# An antibody Fv against a RelE/ParE family toxin

## The starting complex

The starting design was an antibody Fv, with heavy (HC) and light (LC) variable domains, set against a bacterial type II toxin-antitoxin system toxin of the RelE/ParE family.

Target sequence: MYEIKIKPSALKEFKKLSDDIKGQIRSKVEQLREEPRHSGVSKLTGRNDVYRMRAGIYGVLFQVDDDEHIVRILSVRKRNKAYK

Starting design: VH: EVQLQESGPSLVKPSQTLSLTCSVTGDSVDESTSSWIRKFPGNKLEYMGYIDVFGFTDYHPSLKSRISITRDTSKNQYYLQLNSVTTEDTATYYCASFGGRVWGAGTTVTVSS VL: DIVLTQSPATLSVTPGDSVSLSCRASQSVGSDLHWYQQKSHESPRLLIKYRSRLASGIPSRFSGSGSGTDFTLSINSVETEDFGMYFCQQRKVLPITFGGGTKLEIK

Computed backbone of the complex, before any changes:
């Protein structure tokens, strides 16, 4: 299993969300412990080991460090803002 | 450098609640997954459970009815509470990072009348 | 629960010997198998992560191999500081479990 870590700025973004959206994000992030590159995950173009996934209308950006087996959550934003 | 240190009582009476604190330096408790592990007499290790960055917990099934792992970000601490202890809960208790890279020194707790 | 069976329970050796410790899983854990050392009066210390990768600061005389259900920790030329307990751990399936340990002791 991968260890989940979170960047301080992403944690601030997460804390502003409704409890329902927080629950959806937690459920999606928990899947990354077993398989950070499952079929619901897309690799970000131009950045190695950086990926995105959807949790409702929100995008979750994360980095995978296979050497340390760490998934680091980088941002939690509405999908239109997460990629612009 | 990340450091973990356990604190709490060394003696607890049967049927009481065991409460332990893990003090963390060099990292924030809400940015990483934090765990509790115990070692019984006879060198058996048990992974008791963890608390993740979102505050979600996962507990060993045999403990689920009586264990609680919580944290306090303002103190940079996380906690173990184990209710209704018996002599079978006598062990050395460790706080540790999820991947086992960092361990506290451990605190020995004896449950006896 | 995934049961990890370590063998032998005790291994008596002379410094300079090379040894292998076994860990067998009751079902496949892929490569999510880790090894810890615990000396008397010390906390566990991560030795090998993910089957075969040395943890930071671990001497190269330690190595790990295997896959799926059968795993081996090898120590090439045991040193006096290596005596103690060795545990395997799996993190593939919850609950996370440990093996029963192998005691490495001086002959």

Every structure and outcome here came from computational prediction, and binding was never measured. Numbering runs sequentially along each chain, and residues without an HC or LC label belong to the target.

HC CDR-H1 and CDR-H2 lay along the target's I4 to I6 strand and reached the neighbouring helices at L11, F14, R26 and V29. CDR-H3 met M1 and E3, while the LC held the N-terminal M1 and the region from D66 to H69. Each candidate was made from the best design so far, the incumbent, and compared with it.

## The HC loops at the target's strand and helices

The first candidate, HC F54->A, made the modelled interaction far weaker. Phenylalanine had rested against F14, R26 and V29, whereas alanine reached only F14. A methyl group was probably too small to fill this largely hydrophobic site.

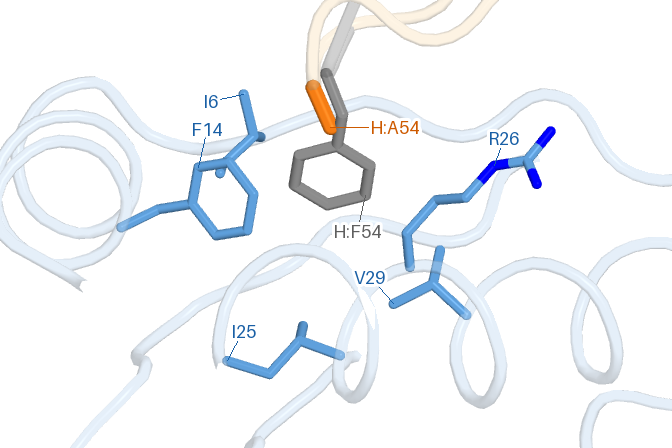
HC F54->A near target F14, R26 and V29, with the old side chain gray, the new one orange and target residues blue. Here and below, any dashes link polar atoms that lie close in one sampled model; the text follows the consensus of the predictions, so the two can differ.

With HC F54->L, the modelled interface improved, and this candidate became the incumbent. Leucine kept F14 and V29 and exchanged R26 for I73. Elsewhere, HC D52 gained a salt bridge to R33 and HC F56 met F14 and K22, although HC E31 lost its contacts with I6 and P8. The site seemed to need hydrophobic bulk, with a branched chain fitting better than a flat ring.

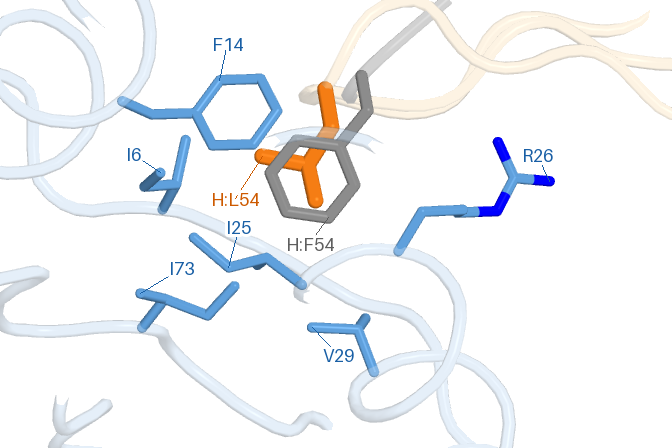
HC F54->L beside target F14, R26, V29 and I73.

HC T33->I weakened the modelled interaction. Both side chains lay against E3, while HC L54 gained R26 and HC F56 lost F14. Isoleucine may have been a poor match because it brought a purely nonpolar group to a charged residue and an exposed strand backbone.

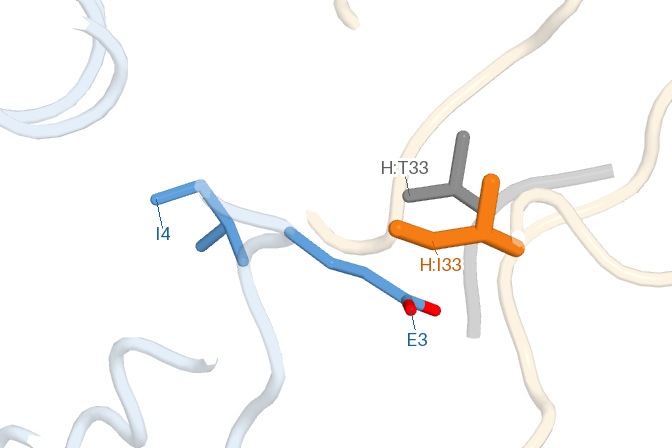
HC T33->I beside target E3 and I4.

The modelled interface also deteriorated with HC Y50->I. Tyrosine had lain against R33, which isoleucine only grazed, and HC F56 lost K22. An aromatic ring offers arginine a broad surface, and the shorter side chain probably could not replace it.

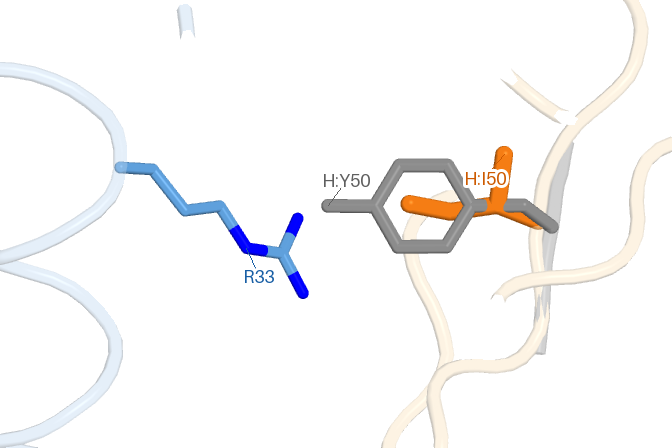
HC Y50->I beside target R33.

HC T57->D gave a weaker modelled interaction. Threonine had only brushed R26, and aspartate found no lasting partner. Nearby, HC F56 lost F14, K22 and R26. The added negative charge may have been unwelcome, but the contacts gave no firm explanation.

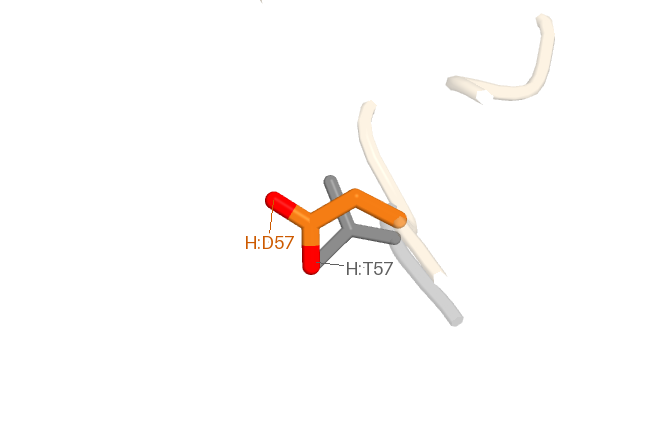
HC T57->D, with no target residue near enough to be drawn.

## The target's N-terminus and the rim of CDR-H2

On the other chain, LC D32->A caused the modelled interface to deteriorate. Aspartate had formed a hydrogen bond to the M1 backbone, while alanine made no stable contact. A hydrogen bond gained between HC T33 and the I4 backbone apparently did not compensate.

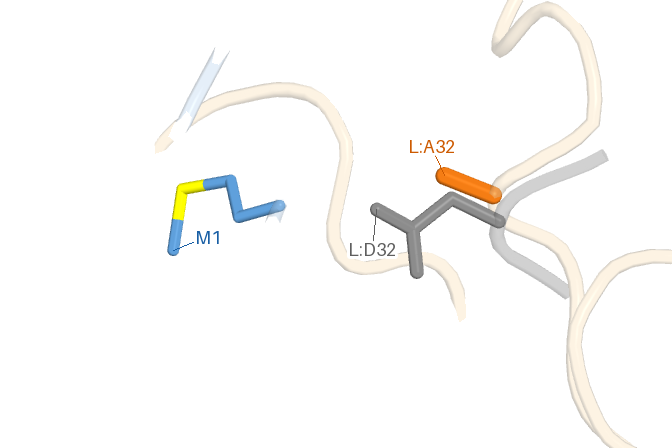
LC D32->A beside target M1.

HC F56->E left the modelled interaction about as strong as before, so the incumbent stayed. Phenylalanine had touched F14, K22 and R26, and glutamate kept only R26. Meanwhile, HC S32 gained a hydrogen bond to K5, and the HC L54 backbone gained one to R26. Either these offset the loss or the ring had contributed little.

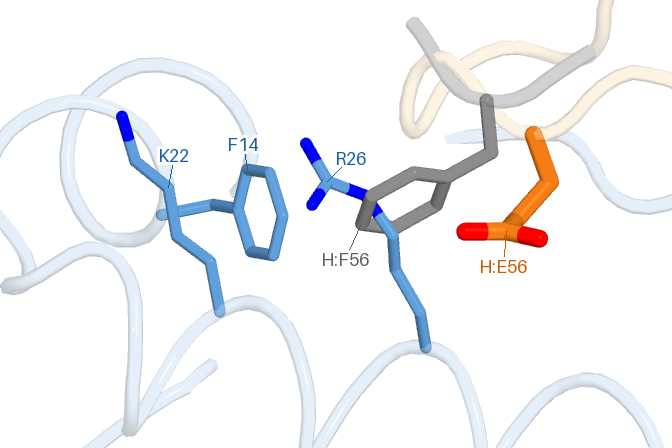
HC F56->E near target F14, K22 and R26.

Under LC D32->S, the modelled interaction became much weaker. Serine lost the hydrogen bond to M1 and kept only a faint contact. Together with the alanine result, this suggested a need for aspartate's reach or charge, which would suit a positively charged N-terminus. The contacts did not show why the loss was greater with serine.

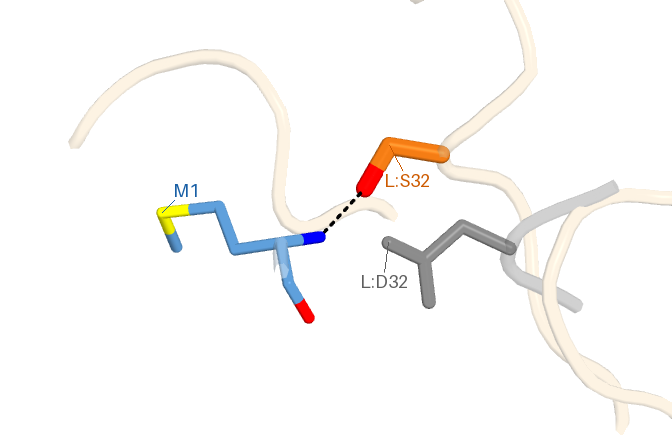
LC D32->S beside target M1.

The modelled interface hardly changed with HC T57->Y, which was not kept. Tyrosine gave up the faint R26 contact and found no steady replacement. HC F56 moved from F14, K22 and R26 to E30, HC E31 regained P8, and the HC L54 backbone bonded to R26. Since HC T57->D had cost the same HC F56 contacts, their loss alone was unlikely to explain that earlier decline.

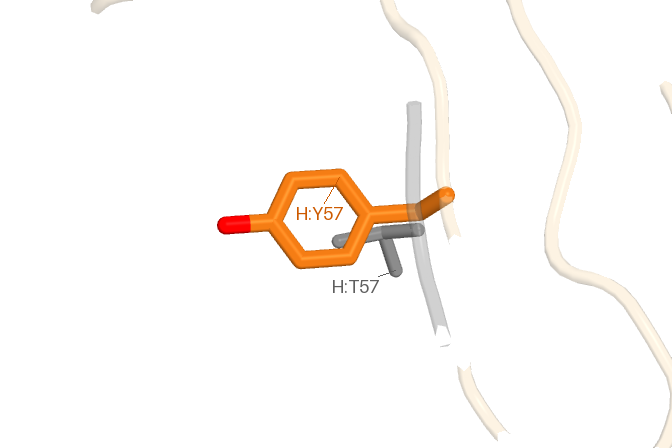
HC T57->Y, with no target residue within drawing range.

## The centre of CDR-H2, and CDR-H3

Combining HC Y50->K and HC L54->A made the modelled interface deteriorate sharply. Tyrosine had covered R33, and leucine had met F14, V29 and I73, but the candidate could not be placed reliably, so its contacts were unknown. Lysine might have repelled R33, and alanine had already fared poorly at HC position 54. Their separate shares could not be assigned.

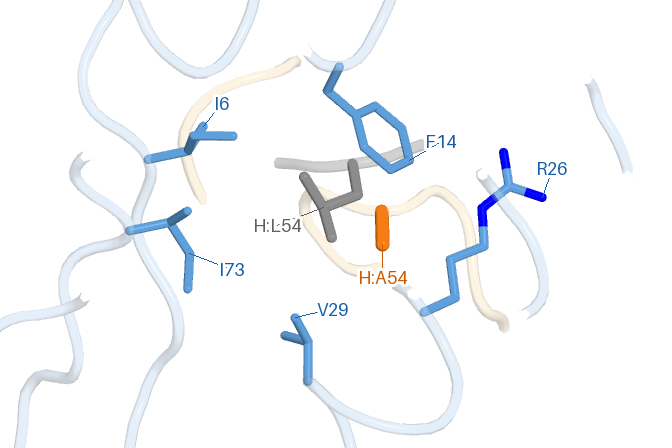
HC L54->A, one of the paired substitutions, near target F14, V29 and I73.

HC V53->P strengthened the modelled interaction and was carried forward with HC L54 in the new incumbent. Proline lay along I4, K5 and I6, just as valine had. HC T33 gained a hydrogen bond to the I4 backbone, while HC F56 lost K22. Proline restricts backbone motion, so it may have held the loop in a shape that suited the strand.

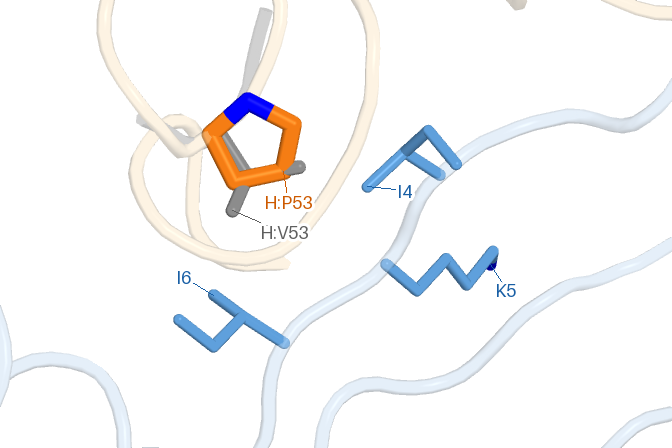
HC V53->P beside target I4, K5 and I6.

A much weaker modelled interaction followed from HC F56->E together with HC F98->N. At HC position 56, both side chains merely skimmed R26 and E30. At HC position 98, contact with M1 and E3 gave way to a hydrogen bond with K5. HC G99 gained a backbone hydrogen bond to E3 and HC R101 a salt bridge to E68, while HC T33 lost its backbone bond to E3. Because HC F56->E had been neutral on the previous incumbent, losing the HC F98 ring was the likelier cause, although that substitution was never tested alone.

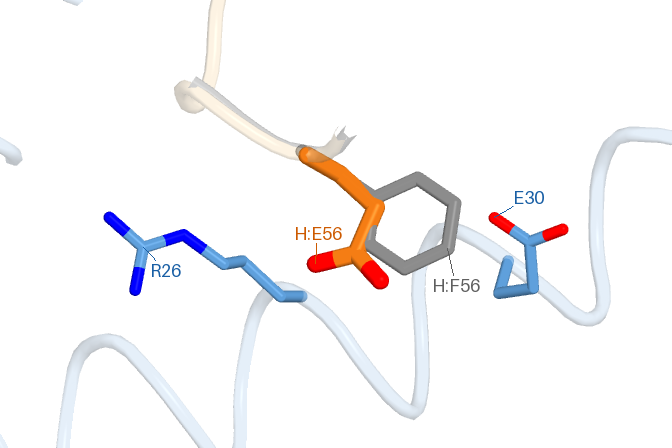
HC F56->E, one of the paired substitutions, beside target R26 and E30.

## CDR-H1 and CDR-L3

HC E31->Y made no appreciable difference to the modelled interaction, and the incumbent remained. Tyrosine preserved glutamate's backbone-to-backbone hydrogen bond with I6 and its contact with P8, and also reached L11. The ring fitted this nonpolar patch without a clear benefit by itself.

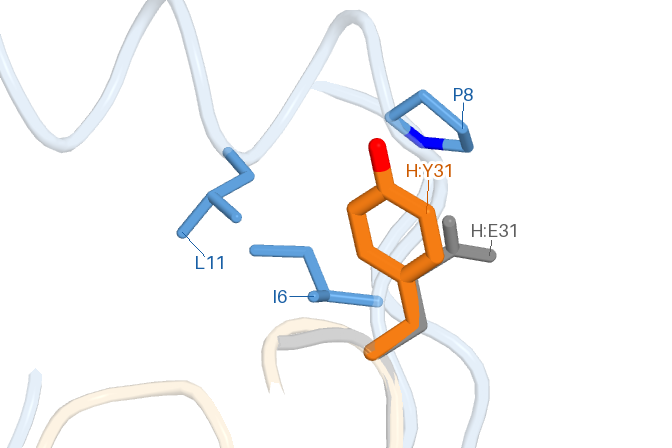
HC E31->Y beside target I6, P8 and L11.

When HC E31->Y was paired with HC T33->D, the modelled interface improved, and both substitutions entered the incumbent. Tyrosine kept the backbone bond and lay against I6, P8 and L11. Aspartate gave up threonine's contacts with E3, retained the hydrogen bond to the I4 backbone and formed a salt bridge with R33. HC D52 lost its own bridge to R33, while HC Y50 gained hydrogen bonds to E30 and R33. Since the tyrosine alone had been neutral, the aspartate appeared to make the difference, probably by reorganizing the polar network around R33. Whether it needed the tyrosine was not tested.

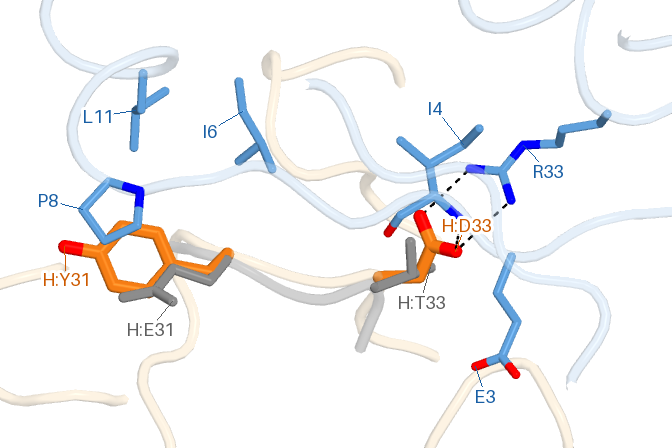
HC E31->Y and HC T33->D near target E3, I4, I6, P8, L11 and R33.

With HC D30->E, the modelled interface stayed much the same, and the substitution was not adopted. The longer side chain kept L11 and added a salt bridge to K15. HC F98 also gained Y2, and LC R53 bonded to the D66 backbone. Salt bridges at an interface's edge compete with water, which may explain the lack of benefit.

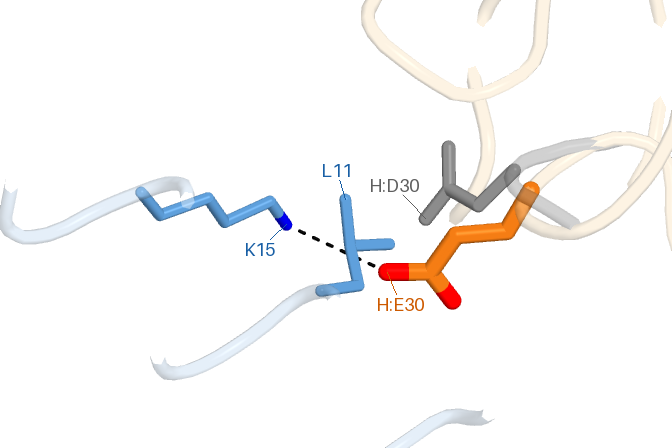
HC D30->E beside target L11 and K15.

LC I96->F likewise left the modelled interaction essentially unchanged and was not retained. Both side chains lay against M1, and the ring found no additional partner, suggesting that isoleucine already supplied enough nonpolar surface.

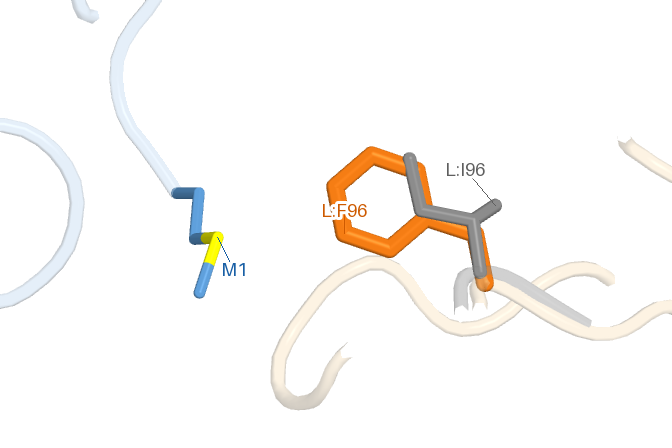
LC I96->F beside target M1.

## The interface as a whole

The best design overall carried HC E31->Y, HC T33->D, HC V53->P and HC F54->L, with the LC unchanged. Its modelled interaction was far stronger than that of the starting design, and its interface was predicted with confidence.

Final design: VH: EVQLQESGPSLVKPSQTLSLTCSVTGDSVDYSDSSWIRKFPGNKLEYMGYIDPLGFTDYHPSLKSRISITRDTSKNQYYLQLNSVTTEDTATYYCASFGGRVWGAGTTVTVSS VL: DIVLTQSPATLSVTPGDSVSLSCRASQSVGSDLHWYQQKSHESPRLLIKYRSRLASGIPSRFSGSGSGTDFTLSINSVETEDFGMYFCQQRKVLPITFGGGTKLEIK

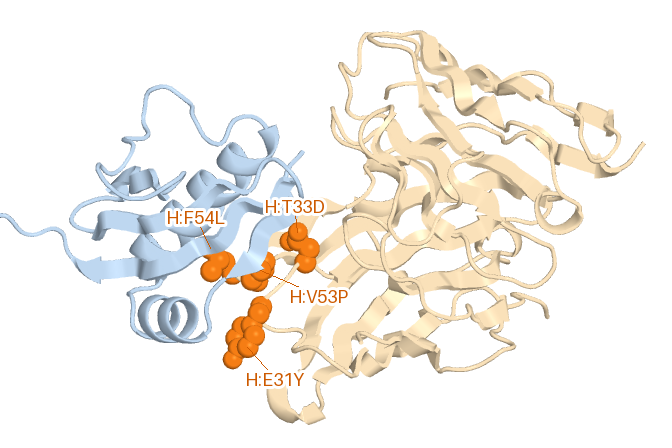
The final complex, with the target pale blue, the binder pale orange and side chains that differ from the start as orange spheres.

The predictions favored a medium-sized hydrophobic side chain against F14 and V29, with leucine preferred at HC position 54, and proline at HC position 53 along the I4 to I6 strand. Around R33, they favored HC Y50 for its ring and hydroxyl, together with an acidic HC D33 in a design that also carried HC Y31. At M1, they favored the carboxylate of LC D32 for the backbone and probably the ring of HC F98 for nonpolar cover.

HC positions 30, 31 and 56 and LC position 96 were more tolerant, and extra contacts alone did not reliably help. The predictions argued against alanine at HC position 54, isoleucine at HC position 33 or 50, aspartate at HC position 57, and shortening LC D32 to a neutral side chain.